The binder covers a mostly helical patch on its target, a four helix bundle protein. Aromatic and aliphatic side chains lie exposed there, beside a stretch of small residues and among several charged ones.

Target sequence: MDIEFDAFEVNEGEKPYNIRHRCFFFSKEILFFVKDCKYEKVYSSLFDQLVRSATSIGANVVEGKAGSSKKDWNKYLVIALKSANETKYWLCLIRDTQEVSKEKVNELIKEADELSKIIASIIINAK

The starting design is a 65-residue minibinder with three helices: SAETAKAAARYIWAFYKSEGIPPDKSDNPKKRLAYRLFMAGDYARFLEVFFEILQEEREAGREKQ

Each trial makes one or two substitutions in the parent, the best binder so far. The answers reflect how a structure prediction model sees the interface, so structures and outcomes alike are computed, not measured.

Trial 1: what does D27K, a charge reversal in a binder loop, do?

Prediction: Binding is about the same. Neither aspartate nor lysine keeps a steady contact with the target, which probably explains why the sign of the charge matters little. The parent stays.

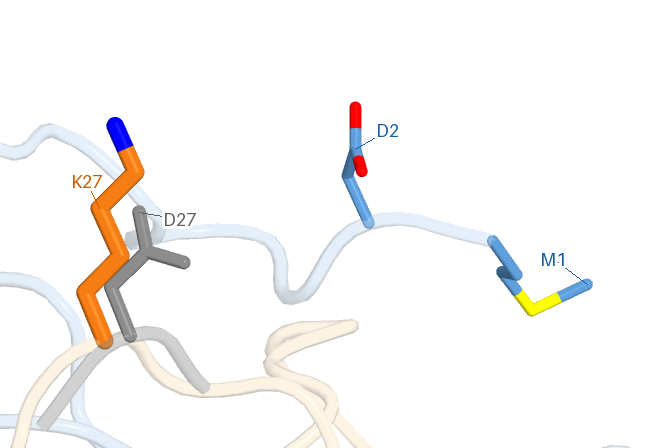
D27K near target M1 and D2, with the old side chain in gray, the new one in orange and target residues in blue. Dashes in these pictures mark polar contacts in a single prediction; only those that persist from model to model count as bonds in the text.

Trial 2: how does the binder fare with Y11T in helix 1 and E57Y in helix 3?

Prediction: It binds far more weakly, and both are dropped. In the parent, Y11 hydrogen-bonds to the backbone of target F24 and lies against target F24, S27, T55, G58 and A59. Binder E57 sits against the like-charged target E9. The variant cannot be placed reliably. Threonine may be too short to fill the ring's space, but the two substitutions cannot be judged separately.

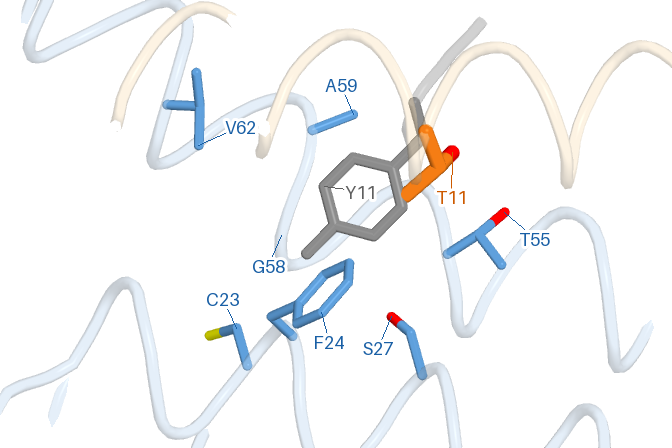
Y11T among target F24, S27, T55, G58 and A59.

Trial 3: what happens when E19Q turns an acid in helix 1 into an amide?

Prediction: The variant binds more weakly, so E19 stays. The glutamate forms a salt bridge with target R20 and both touches and hydrogen-bonds to target H21. Glutamine keeps only the hydrogen bond, and binder S18 loses its own bond to target R20. Together these losses may matter in this parent, though they do not show that the position needs a charge.

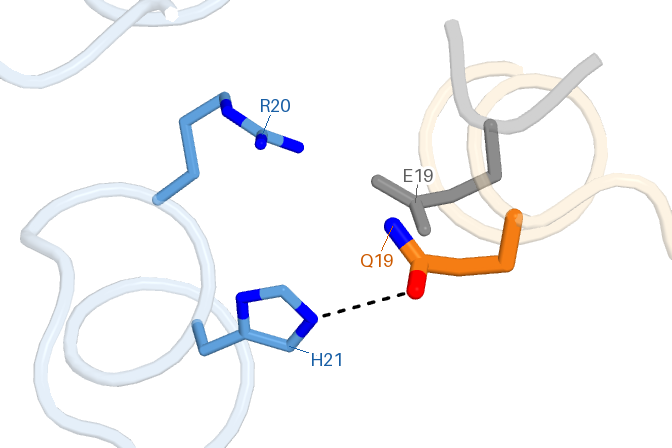
E19Q beside target R20 and H21.

Trial 4: what comes of enlarging two rings in helix 3 with F50Y and F51W?

Prediction: Binding is weaker, and the parent stands. Binder residue 50 only grazes target F24, and as tyrosine it also grazes target K28. Tryptophan at 51 meets the same target residues as phenylalanine: L31, F32 and K35. Such similar contacts do not explain the decline.

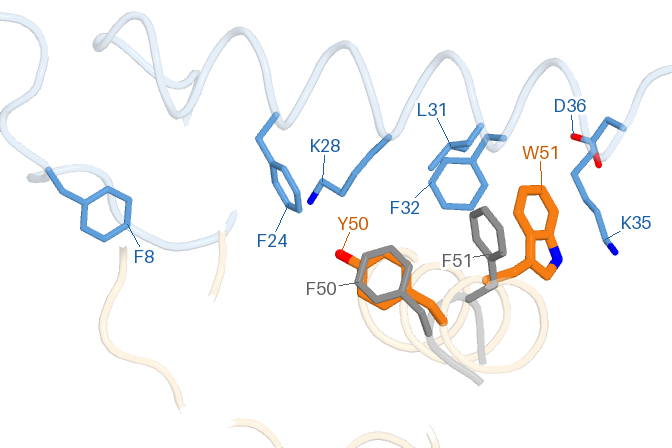
F51W and F50Y with target F24, K28, L31, F32 and K35.

Trial 5: what about A8Y in helix 1 together with F51I in helix 3?

Prediction: This design binds far more weakly and is set aside. The parent's A8 lightly brushes target L31, V51 and T55, while its F51 rests on target L31, F32 and K35. No dependable arrangement emerges for the variant. A tyrosine may not fit where alanine already reaches the target, although neither substitution is tested alone.

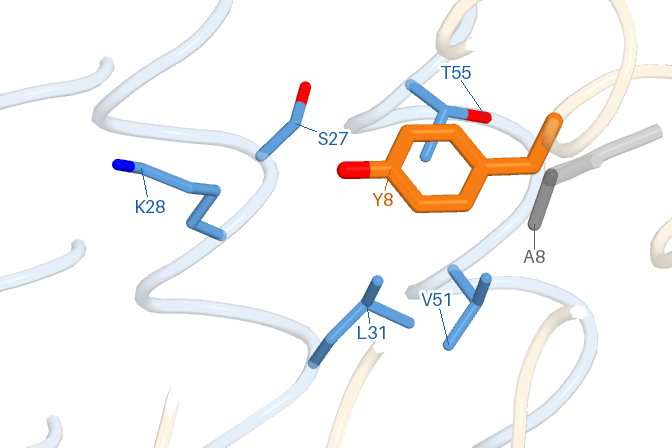
A8Y facing target S27, K28, L31, V51 and T55.

Trial 6: how do T4W in helix 1 and I53L in helix 3 affect the design?

Prediction: It binds more weakly, and neither is kept. Binder T4 sits against target D48, V51 and R52. Tryptophan trades target R52 for L31, and two hydrogen bonds disappear, from binder S1 to target D48 and from binder S18 to target R20. Residue 53 has no lasting contact in either form. The bulky ring may unsettle helix 1, but an indirect effect of I53L remains possible.

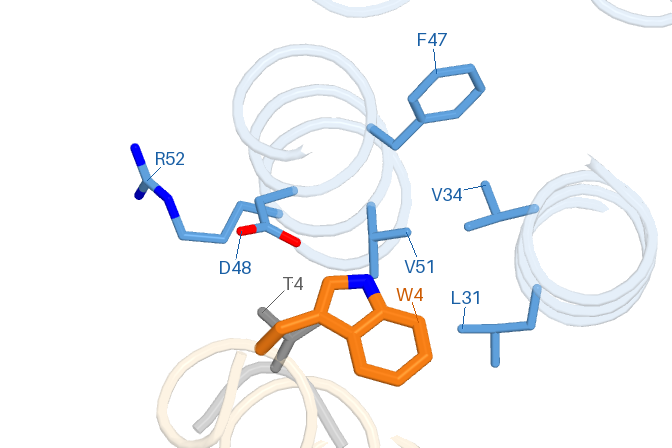
T4W with target L31, D48, V51 and R52.

Trial 7: what follows from F51I and L54F, both in helix 3?

Prediction: The design binds far more tightly and becomes the parent. Isoleucine at 51 preserves the contacts with target L31, F32 and K35. At 54, phenylalanine keeps target K28 and F32 and exchanges target F8 for F24. Elsewhere, binder L47 now meets target L31, binder Q55 meets target F32, and binder R58 forms a salt bridge with target E29. Moving the ring about one helical turn may seat the whole helix better, with the credit belonging to the pair.

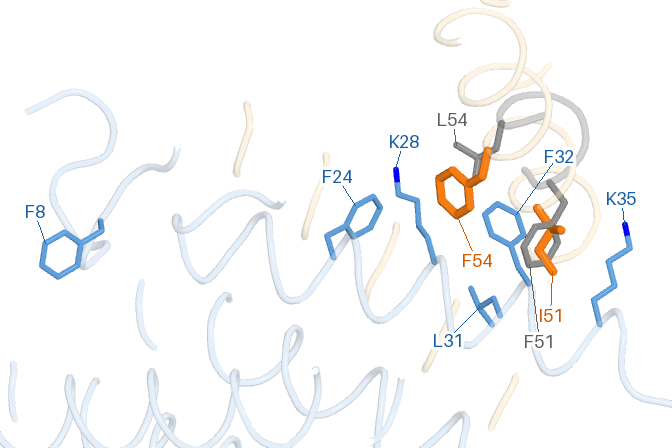
L54F and F51I with target F8, F24, K28, L31, F32 and K35.

Trial 8: what if F15V in helix 1 is combined with F54L, which restores the earlier leucine?

Prediction: Binding is far weaker, so both phenylalanines stay. The parent's F15 lies against target H21 and F24, and its F54 against target F24, K28 and F32. The variant has no trustworthy bound position. Losing two rings that share target F24 plausibly hollows out the interface, though this trial cannot divide the cost between them.

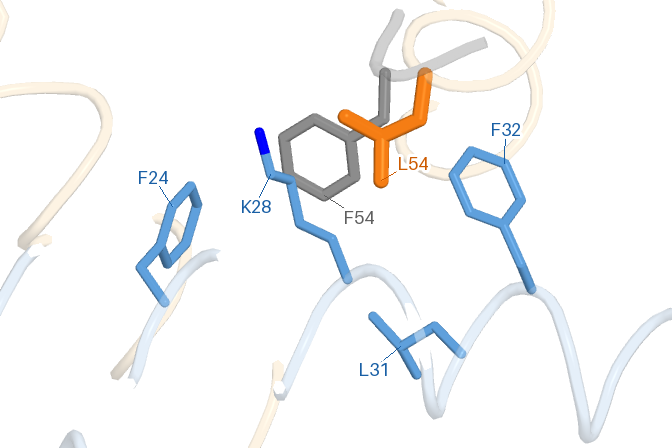
F54L beside target F24, K28, L31 and F32.

Trial 9: what does W13M do in helix 1?

Prediction: The variant binds more tightly, and M13 is carried forward. Neither the tryptophan nor the slimmer, more flexible methionine has a steady target contact, and binder L47 loses its contact with target L31. The contacts leave this gain unexplained.

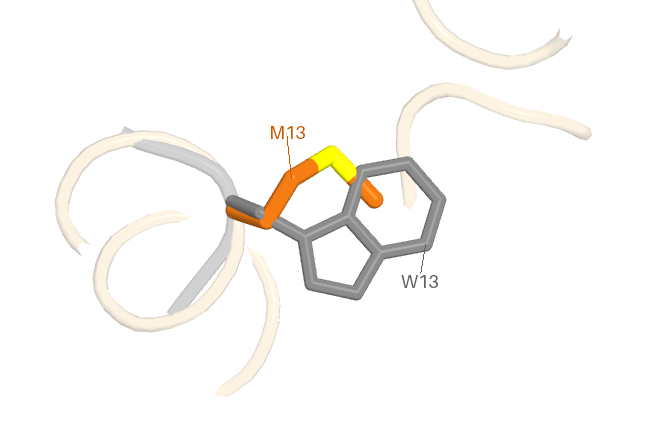
W13M, with no target residue close enough to be drawn.

Trial 10: how does the design respond to L33E, which adds a charge to helix 2?

Prediction: Binding is essentially unchanged, and leucine stays. Neither side chain engages the target consistently, which may be why the swap is tolerated. Binder I51 loses touch with target F32 at no evident cost.

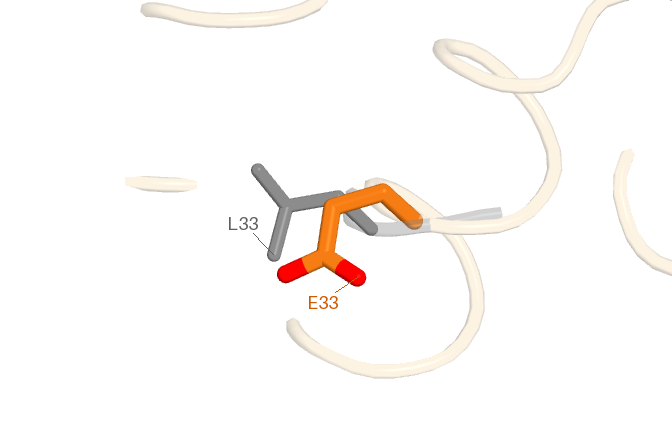
L33E, with no target residue within drawing range.

Trial 11: what happens when F15D replaces a ring in helix 1 with an acid?

Prediction: The design binds far more weakly and is discarded. Binder F15 covers target H21 and F24, whereas the aspartate variant cannot be positioned with confidence. A short, charged side chain offers little nonpolar surface and is costly to bury, a likely reason for the drop.

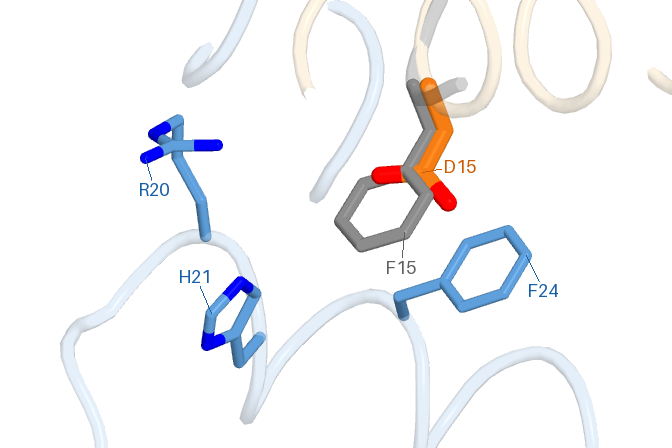
F15D, laid onto the earlier design's pose, with target R20, H21 and F24.

Trial 12: what is the effect of E19L, a nonpolar substitution in helix 1?

Prediction: The variant binds about as tightly as the parent, which is retained. Leucine only skims target R20 and H21, giving up glutamate's salt bridge and hydrogen bond. Those polar links therefore look dispensable here. The contacts do not say why glutamine, tried in an earlier parent, carries a cost when leucine does not.

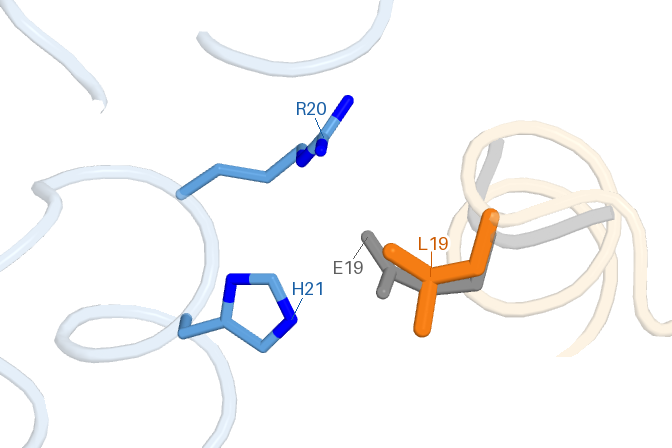
E19L next to target R20 and H21.

Trial 13: what comes of Y11F, which removes one hydroxyl from helix 1?

Prediction: Binding weakens, so tyrosine stays. Phenylalanine still lies against target F24, T55, G58 and A59, and also touches target S27, but it cannot hydrogen-bond to the backbone of target F24. With the ring's contacts preserved, the missing bond is the likeliest cause.

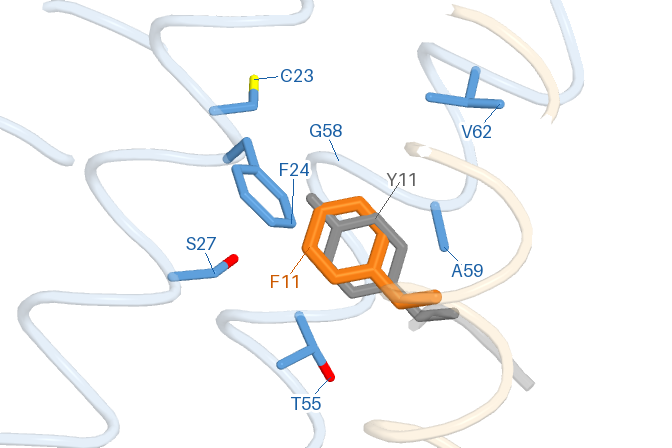
Y11F among target F24, S27, T55, G58 and A59.

Trial 14: what comes of F54Y, which adds one hydroxyl to helix 3?

Prediction: The design binds more weakly, and F54 remains. Tyrosine keeps target K28 and F32, leaves target F24, and reaches target F25 and E29, hydrogen-bonding to the latter. The binder shifts, bringing its I12 onto target F24 and its F50 onto target F24 and K28. Accommodating the hydroxyl may force a less favorable seating that the new contacts do not repay.

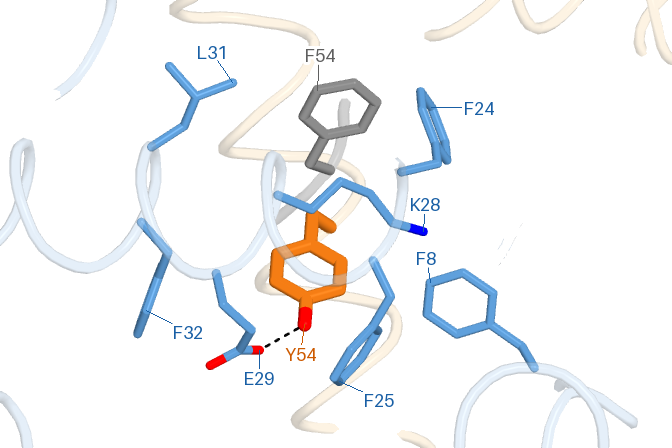
F54Y with target F24, F25, K28, E29 and F32.

Trial 15: how does the binder fare with F15N, a neutral amide in helix 1?

Prediction: It binds far more weakly, and the parent is kept. Where phenylalanine rests on target H21 and F24, asparagine yields no reliable complex. Since aspartate and asparagine fare alike, the lost ring is a better explanation than charge. That also fits the variant containing F15V.

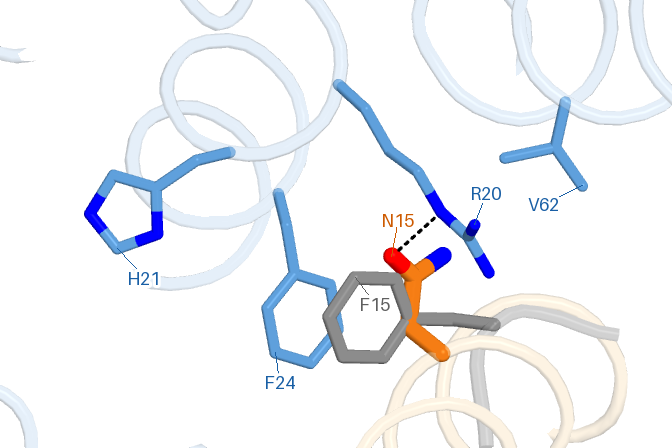
F15N near target R20, H21, F24 and V62.

Trial 16: what does K64I do in the binder's C-terminal loop?

Prediction: The variant binds more tightly and becomes the parent. Lysine has no steady target contact, and isoleucine only brushes target H21 and K28. Nearby, binder R58 gains a contact with target F25, and binder E63 forms a salt bridge with target K28. Removing a positive charge may let the tail settle closer to that target lysine.

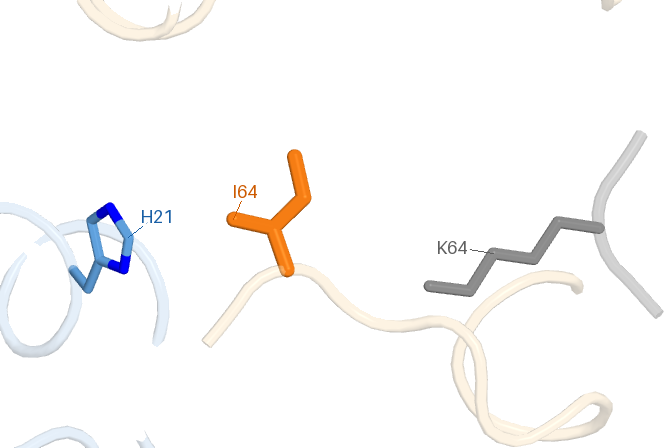
K64I with target H21, the old binder laid onto the new pose.

The best design overall carries W13M, F51I, L54F and K64I, and is predicted to bind far more tightly than the start.

Final sequence: SAETAKAAARYIMAFYKSEGIPPDKSDNPKKRLAYRLFMAGDYARFLEVFIEIFQEEREAGREIQ

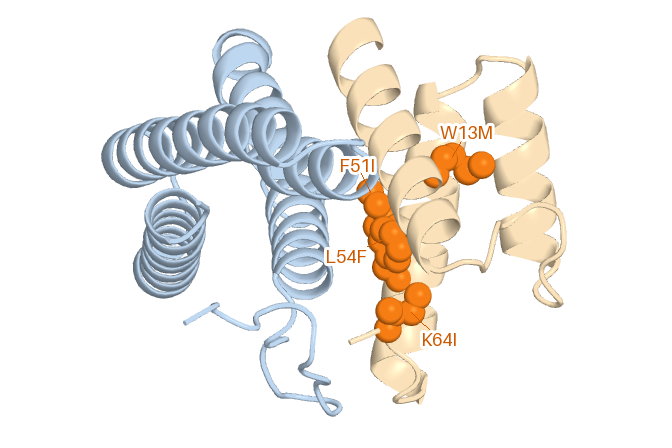
The whole final complex, with the target in pale blue, the binder in pale orange and side chains that differ from the start as orange spheres.

Against this target, the predictions favor aromatic rings gathered around target F24. That means tyrosine at binder position 11, with its hydroxyl bonded to the target backbone, and phenylalanine at 15 and 54. F54 does well paired with isoleucine at 51, which covers target L31, F32 and K35.

Polar contacts frame this core in the modelled complex: binder S1 and T4 with target D48, binder S18 and E19 with target R20, binder R58 with target E29, and binder E63 with target K28. Position 19 accepts leucine about as well as glutamate, though glutamine is disfavored. Methionine at 13 and isoleucine at 64 are favored despite little or no direct contact.

The predictions argue against small polar residues at 15, removing the hydroxyl at 11 and adding one at 54. Larger aromatic side chains at 4, 8, 50 and 51 also look best avoided, although that evidence comes only from paired substitutions.